# An antibody Fv against a lysine-rich face of replication factor C subunit 1

Lysine presents a binder with two surfaces: a charged tip that needs water or a polar partner, and a hydrocarbon stem that can be packed against. The site here, on a domain of human replication factor C subunit 1, is crowded with lysines, so the problem is how to combine acidic, polar and nonpolar side chains around them.

Target sequence: GSSGSSGKALGSKEIPKGAENCLEGLIFVITGVLESIERDEAKSLIERYGGKVTGNVSKKTNYLVMGRDSGQSKSDKAAALGTKIIDEDGLLNLIRTMPGKKSKYEIAVETE

Starting Fv: VH: EVKLEESGGGLVQPGGSMKLSCVASGITFSNYWLSWVRQSPEKGLEWVAEITDPLKNYATHYAASVKGRFTISRDDSKSSVYLQMNNLRPEDTGIYYCTTENREVWAMEYWGQGTSLTVSS VL: DIVLTQSPASLAVSLGQRATISCRASESVLFDDYYDLNWFQQRPGQPPKLLIYAESTLYSGVPARFSGSGSGTDFSLNIHPMEEDDTAMYFCQQSHLPPLTFGGGTKLEIK

This is the structural model for those sequences.
């Protein structure tokens, strides 16, 4: 790659290796500036494990990932809904600890 | 064919209790969020309560007008959703519909025919 | 609470013409790149029937003469051409945040 691309760490933190599709079916909103990873990188990470990232909190949202300078409107909506609020470490811990999930195809095969 | 069938409505005095039931067929019930929506001439369509799916840990939400008095619940083994209504008031009078939505269509896709509740002395 | 203001309350439209029903939300219903704004039809004695979801997505089996549009907090249901079977009440509804709320309804009839 270009200079520095091979040495890029996600900030100072090691990205955990999660189980396949461990975030499948989960919907996230990211707000504010995360501690060590860029918003787009966090989005890619969530999507890699089957999760979805949206721009606004709604009844469908499972987690609000909150960084510095986050919007008050999103945090207020999350609190009103009882939506779980986590920070960057919380997101990384979800990936580390959530069990793997089978794809729709894999589930169909196993139930025959 | 998807079918939702409500039951349990009727006439009840203020302060009384009533339990509504809704049985679903033709869907994979555990994939759906369930809601109760009521309708009256005075207030039109009014969402009452919802219960989510396993991915949202069966979280429940209530309209302010019924919170603390009504309880929504589901039994996936019977493909059923329930509404326990306590301390009923005349303003709870209306037709109660059960309705469903899931991740593929995030809207109230299927509706029952409704069951009538009248709260009157 | 997200209040939905529907207008007009009543509308009469000649066969073959366009009916337009408006719905304004008191705050954003944006979910990702689409709006959590739905439209329902209700004929007398029947439950509501889903027409449009996600602002503009036509529900399966609904005739193409129904369409939805909108931006920001202003939304519309269009029916063109108007047919006799379209005489009904129409409701917008938001599914973004509890309490889920409905518009007050629009009675649509043939002129």
């Amino acid at each position: 790659g270009s200079s520095g691309s091979s040495g890029k760490a996600l900030g100072s933190k090691e990205i955990p290796k999660g189980a396949e599709n461990c975030l499948e079916g989960l919907i996230f909103v990211i707000t504010g500036v995360l501690e060590s990873i860029e918003r787009d990188e966090a989005k890619s990470l969530i999507e890699r494990y089957g999760g979805k990232v949206t721009g606004n909190v709604s009844k469908k949202t499972n987690y609000l990932v909150m960084g510095r300078d986050s919007g008050q409107s999103k945090s207020d909506k999350a609190a009103a809904l009882g939506t779980k609020i986590i920070d960057e470490d919380g997101l990384l811990n979800l990936i580390r600890t959530m069990p793997g999930k089978k794809s729709k195809y894999e589930i169909a095969v196993e139930t025959e | 064919e998807v079918k939702l069938e409500e039951s349990g409505g009727g006439l009840v005095q203020p302060g009384g209790s009533m339990k509504l039931s809704c049985v679903a067929s033709g869907i994979t019930f555990s994939n759906y969020w369930l809601s109760w929506v009521r309708q009256s001439p005075e207030k039109g369509l009014e969402w009452v309560a919802e219960i989510t799916d396993p991915l949202k840990n069966y979280a429940t939400h209530y309209a302010a007008s019924v919170k603390g008095r009504f309880t929504i619940s589901r039994d996936d083994s019977k493909s059923s959703v329930y509404l326990q209504m306590n301390n009923l008031r005349p303003e709870d009078t209306g037709i109660y519909y059960c309705t469903t939505e899931n991740r593929e269509v995030w809207a109230m896709e299927y509706w029952g025919q409704g069951t009538s509740l009248t709260v009157s002395s | 609470d997200i209040v939905l203001t529907q207008s007009p309350a009543s509308l009469a439209v000649s066969l073959g013409q366009r009916a337009t029903i408006s719905c304004r939300a008191s705050e954003s219903v944006l979910f990702d790149d689409y709006y959590d704004l739905n439209w329902f039809q209700q004929r007398p004695g029947q439950p509501p029937k889903l027409l449009i979801y996600a602002e503009s997505t036509l529900y399966s089996g609904v005739p193409a003469r129904f369409s939805g549009s909108g931006s920001g907090t202003d939304f519309s249901l269009n029916i063109h051409p108007m047919e006799e079977d379209d005489t009904a009440m129409y409701f917008c509804q938001q599914s973004h945040l509890p309490p889920l709320t409905f518009g007050g309804g629009t009675k649509l009839e043939i002129k």

Binder residues carry H: or L: for the heavy or light chain, and unprefixed residues belong to the target. Numbering is sequential along each chain. Every structure and outcome here is a model's prediction, plausible but unverified by experiment. Each mutant is built on the best design so far, the parent, and compared with it.

## The light chain along the Thr54–Lys60 loop

The first mutant combines L:D32E and L:L100Y. In CDR-L1, L:Asp32 packs against Lys52 and Thr54 and forms a salt bridge with Lys52. In CDR-L3, L:Leu100 rests on Lys59. The predicted binding call is a gain, and this mutant becomes the parent.

L:Glu32 gives up Lys52, keeps Thr54 and hydrogen-bonds to the Gly55 backbone, while L:Tyr100 stays on Lys59. That lysine gains packing from H:Trp106 and a hydrogen bond from the L:Ser95 backbone, but loses its salt bridge to H:Glu50. L:Phe31 leaves Ile27, and L:His96 leaves Ser58. Closer enclosure of Lys59 may outweigh the lost ion pairs, though neither swap can be credited alone.

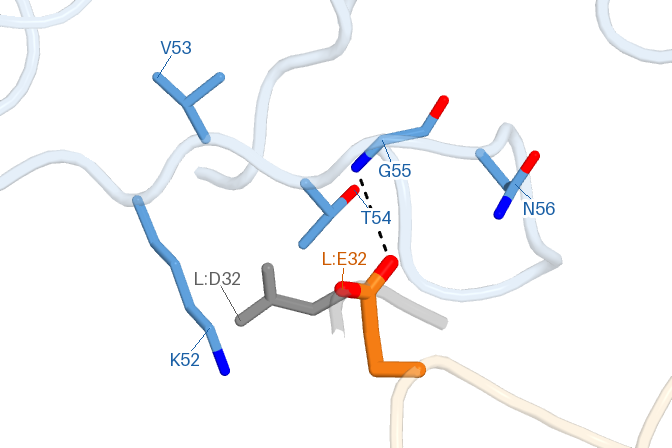
L:D32E near Lys52, Thr54 and Gly55, with the old side chain gray, the new one orange and target residues blue. Throughout, dashed lines are the polar contacts of just the one model drawn; only those that persist from model to model count as bonds in the text.

L:F31K replaces a CDR-L1 ring that lies against Thr54, Ser58 and Lys60. With this swap, the Fv is expected to bind far less strongly. The model cannot place it reliably, perhaps because the swap trades packing for a positive charge beside Lys60.

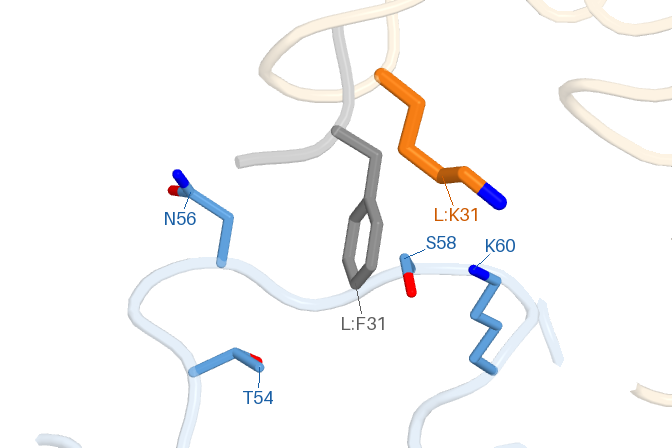
L:F31K with Thr54, Ser58 and Lys60.

## The heavy chain beside Gly25

H:L55F enlarges a CDR-H2 leucine that packs against Gly25 and Leu26 and hydrogen-bonds through its backbone to Asn62. The swap is predicted to impair binding severely. No dependable pose emerges, which suggests that a rigid ring does not fit the leucine's space.

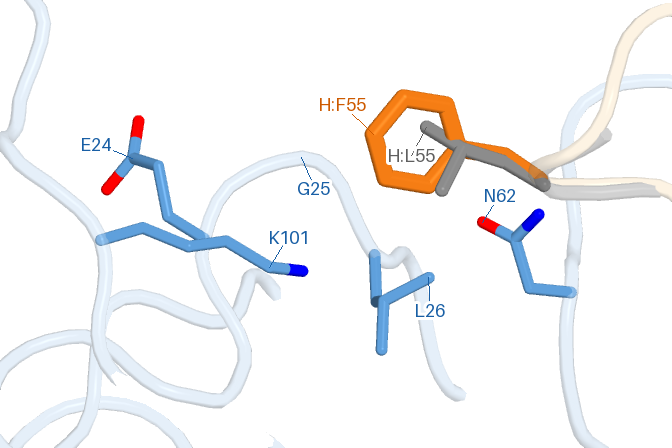
H:L55F near Gly25, Leu26 and Asn62, with the mutant laid onto the parent's pose.

H:R103D reverses the charge of a CDR-H3 residue that only grazes Gly25. Once it is made, the modelled grip is far looser than the parent's, and the complex has no well-defined arrangement. So faint a contact does not explain the loss; the arginine may support its own loop.

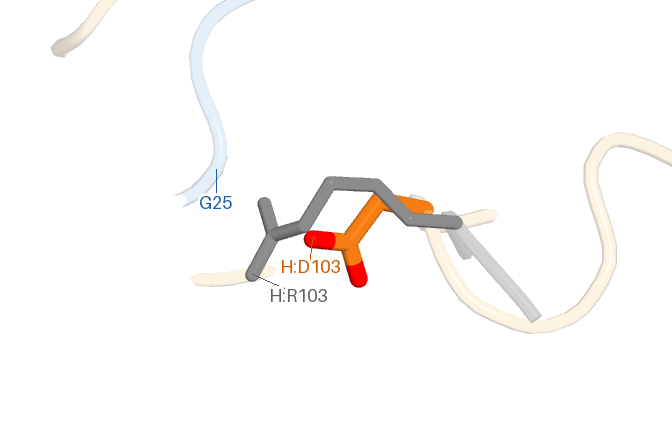
H:R103D beside Gly25.

## Around Lys59, Lys60 and the neighboring helix

H:E101Y comes paired with L:F31Q. In CDR-H3, H:Glu101 forms a salt bridge with Lys59, while L:Phe31 covers Thr54, Ser58 and Lys60. The predicted effect on affinity is strongly detrimental, and the docking becomes uncertain. Losing the counter-charge to an enclosed lysine is a plausible cause, but the lost ring could also be responsible.

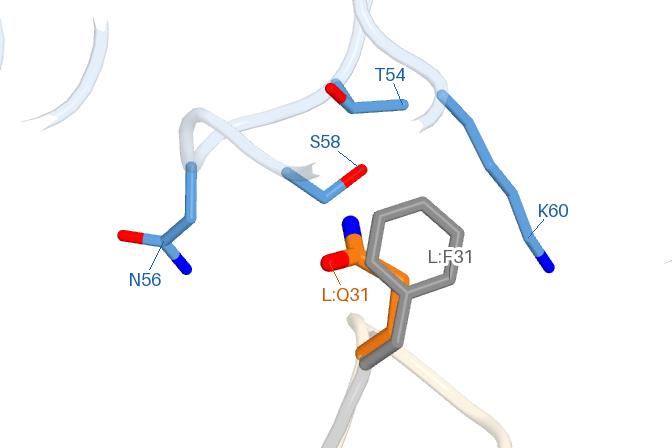
L:F31Q with Thr54, Ser58 and Lys60.

H:L55Y and L:F31Y put tyrosine in place of both the leucine on Gly25 and Leu26 and the ring beside Lys60. The computed call is a large loss, with no trustworthy pose. A ring at H:55 has already fared poorly alone, so the cost of the added hydroxyl at L:31 is unknown.

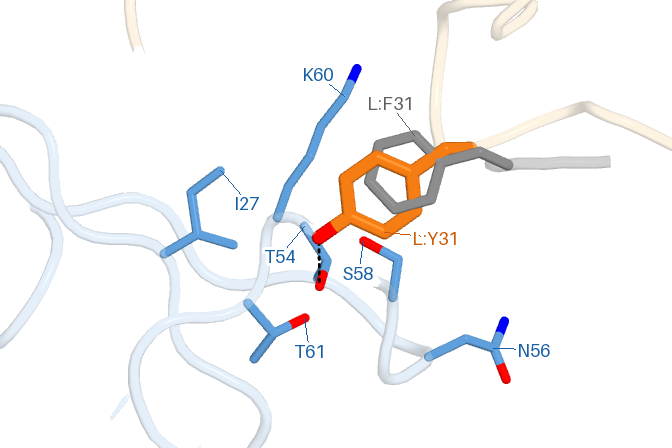
L:F31Y among Ile27, Thr54, Ser58 and Lys60.

L:L97E puts an acid in CDR-L3, where the leucine packs against Lys77 and Leu81 on a target helix. With this swap, the Fv is predicted to bind more strongly, and the mutant becomes the parent. L:Glu97 holds no persistent target contact, so direct interactions do not explain the gain. Longer-range attraction to the basic surface is one possibility.

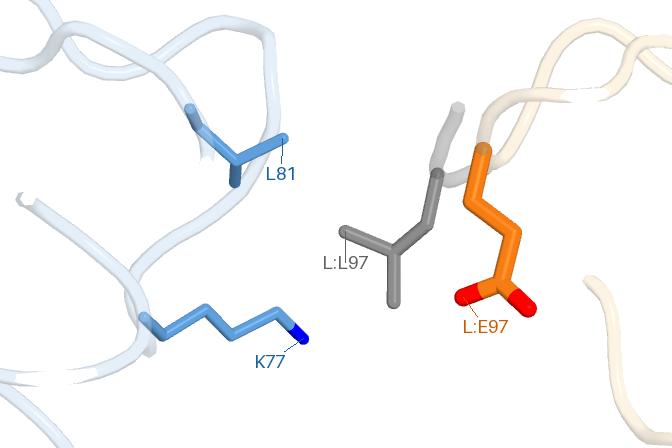
L:L97E facing Lys77 and Leu81.

L:F31H and L:D36Q alter CDR-L1 together. In this parent, L:Phe31 lies on Ser58 and Lys60, and L:Asp36 forms a salt bridge with Lys60. The pair is expected to impair binding badly, and the model settles on no pose. Lys60 loses both a nonpolar cover and a counter-charge, and either could matter.

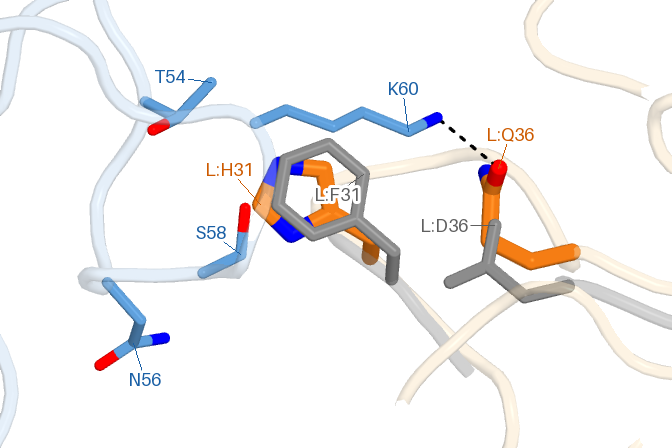
L:F31H and L:D36Q near Ser58 and Lys60.

## CDR-H2 along the Lys59–Asn62 backbone

H:K56Q is combined with L:F31S. H:Lys56 hydrogen-bonds to Thr83 and to the backbone of Lys59 and Thr61, while L:Phe31 packs against Ser58 and Lys60. Once both swaps are made, the predicted grip is about as tight as before, and the parent stays.

H:Gln56 keeps only the Thr61 bond, and L:Ser31 hydrogen-bonds to Lys60. The ring at L:31 is therefore not indispensable in this setting. The serine's bond may substitute for packing, or removing a positive charge at H:56 may offset a loss.

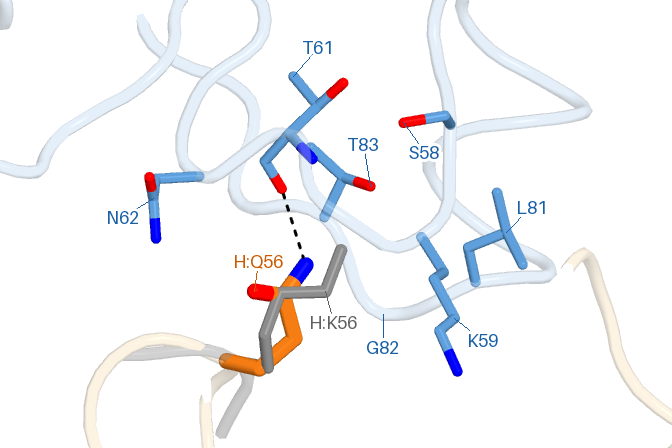
H:K56Q near Lys59, Thr61 and Thr83.

H:K56W alone replaces the same lysine, with its bonds to Lys59, Thr61 and Thr83. The expected effect on affinity is beneficial, and this mutant becomes the parent.

H:Trp56 loses Thr83, keeps the hydrogen bonds to the Lys59 and Thr61 backbone, and adds packing against Lys60 and Asn62. Elsewhere, L:Glu97 now forms a salt bridge with Lys77. The indole probably suits this spot because it offers a hydrogen-bond donor and a broad surface without bringing positive charge.

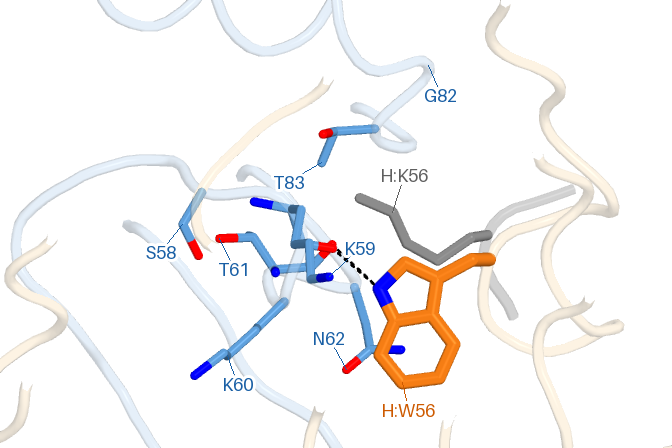
H:K56W beside Lys59, Lys60, Thr61 and Asn62.

## The rim of the lysine pair

L:Y34W and L:S95G change a CDR-L1 tyrosine that hydrogen-bonds to Lys60 and a CDR-L3 serine whose backbone bonds to Lys59. The predicted call is a heavy loss, and the Fv finds no clear seat. Tryptophan lacks the tyrosine's hydroxyl and glycine may loosen the loop, but their effects cannot be separated.

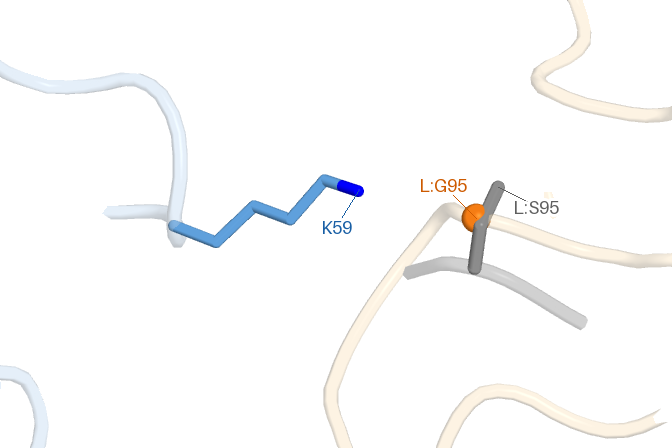
L:S95G beside Lys59.

L:F31L exchanges the ring on Ser58 and Lys60 for a branched aliphatic group. Edited this way, the Fv is expected to bind much less strongly. L:Leu31 still touches both residues, so the contacts do not explain the drop. Leucine may offer neither phenylalanine's flat face nor the hydrogen bond that serine makes.

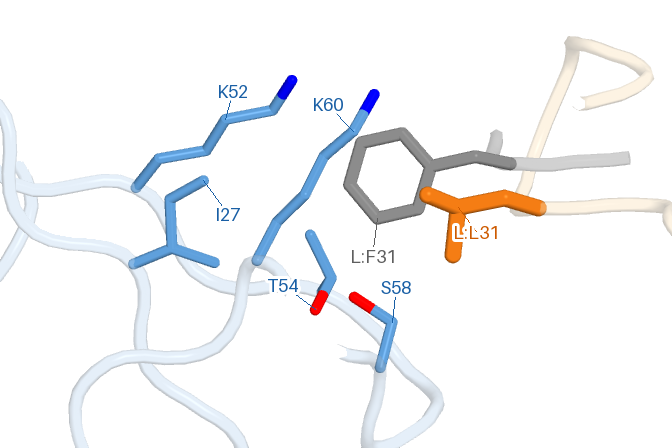
L:F31L with Thr54, Ser58 and Lys60.

L:S95R puts a long, basic side chain on the residue whose backbone bonds to Lys59. The swap is predicted to impair binding greatly, and no convincing complex forms. Crowding or repulsion near the lysine could displace that backbone.

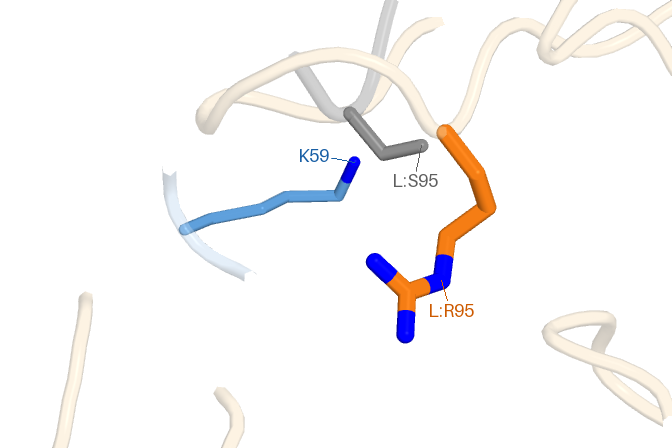
L:S95R next to Lys59.

H:W56R is paired with L:H96N. H:Trp56 bonds to the Lys59 and Thr61 backbone and packs against Lys60 and Asn62, whereas L:His96 only brushes Lys59. Once both swaps are made, the computed grip is far looser and the pose is unresolved. Losing the indole and restoring positive charge seems the likelier cause, though L:H96N may contribute.

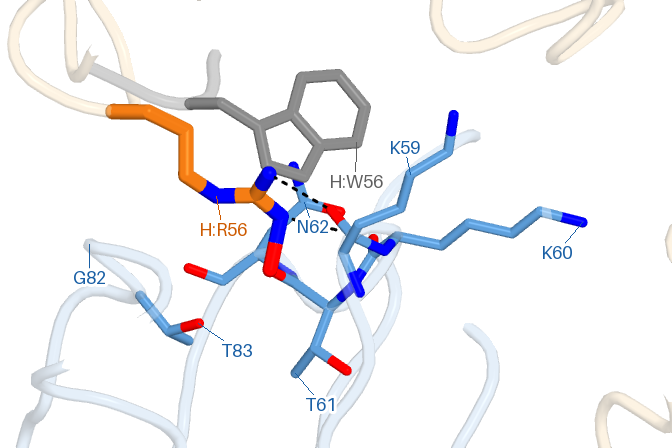
H:W56R near Lys59, Lys60, Thr61 and Asn62.

H:N102H changes a CDR-H3 residue with no lasting target contact. No effect on affinity is expected, and the parent stays. H:His102 also stays clear of the target, which probably explains the tie. A new hydrogen bond from framework H:His61 to the Ala80 backbone brings no evident benefit.

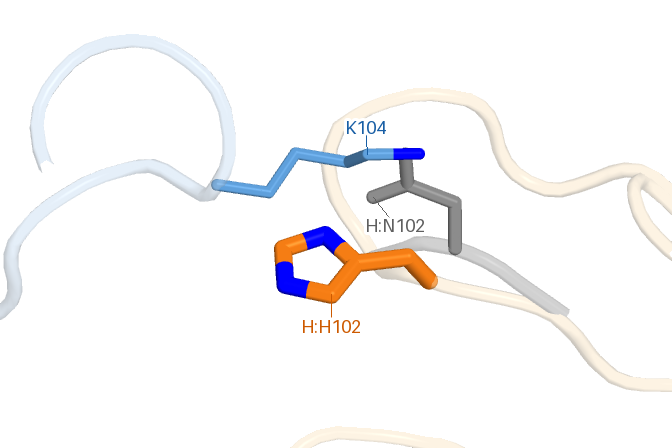
H:N102H with Lys104, the parent laid onto the mutant's pose.

## What the target wants from a binder

The best design carries L:D32E, L:L100Y, L:L97E and H:K56W. It is predicted to bind far better than the starting Fv, with moderate confidence in the modelled interface.

Final Fv: VH: EVKLEESGGGLVQPGGSMKLSCVASGITFSNYWLSWVRQSPEKGLEWVAEITDPLWNYATHYAASVKGRFTISRDDSKSSVYLQMNNLRPEDTGIYYCTTENREVWAMEYWGQGTSLTVSS VL: DIVLTQSPASLAVSLGQRATISCRASESVLFEDYYDLNWFQQRPGQPPKLLIYAESTLYSGVPARFSGSGSGTDFSLNIHPMEEDDTAMYFCQQSHEPPYTFGGGTKLEIK

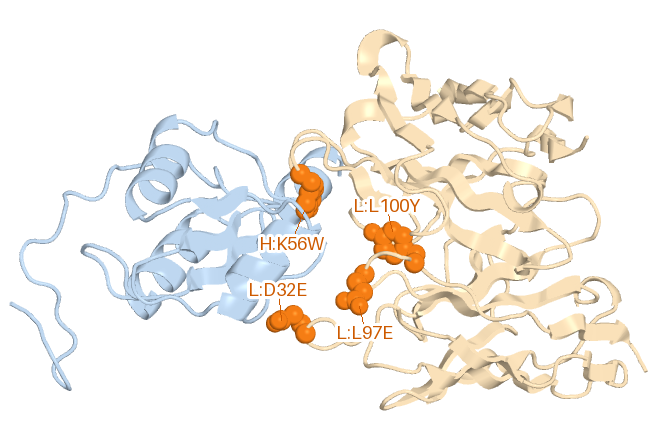
The final complex, with the target pale blue, the binder pale orange and side chains that differ from the start as orange spheres.

The predictions favor surrounding Lys59 and Lys60 with both aromatic surfaces and acids. Lys59 takes packing from H:Trp33, H:Trp106 and L:Tyr100, a salt bridge from H:Glu101 and a backbone hydrogen bond from L:Ser95. Lys60 takes packing from L:Phe31, H:Trp56 and H:Trp106, a salt bridge from L:Asp36 and a hydrogen bond from L:Tyr34. Several of these positions are tested only in pairs or not at all, so their individual worth is uncertain.

At H:56, the model prefers tryptophan, which also bonds to the target's backbone. At L:31, phenylalanine is the safest choice, with serine tolerated alongside H:K56Q. Toward the edges, it favors leucine at H:55 against Leu26, glutamate at L:97 near Lys77, and glutamate at L:32 as tested with L:Tyr100.

The predictions argue against rings at H:55, leucine at L:31 and new positive charge at L:31 or L:95. They also caution against removing the acids paired with Lys59 and Lys60. Adding acid is no general rule, however: even against this basic surface, they favor arginine over aspartate at H:103.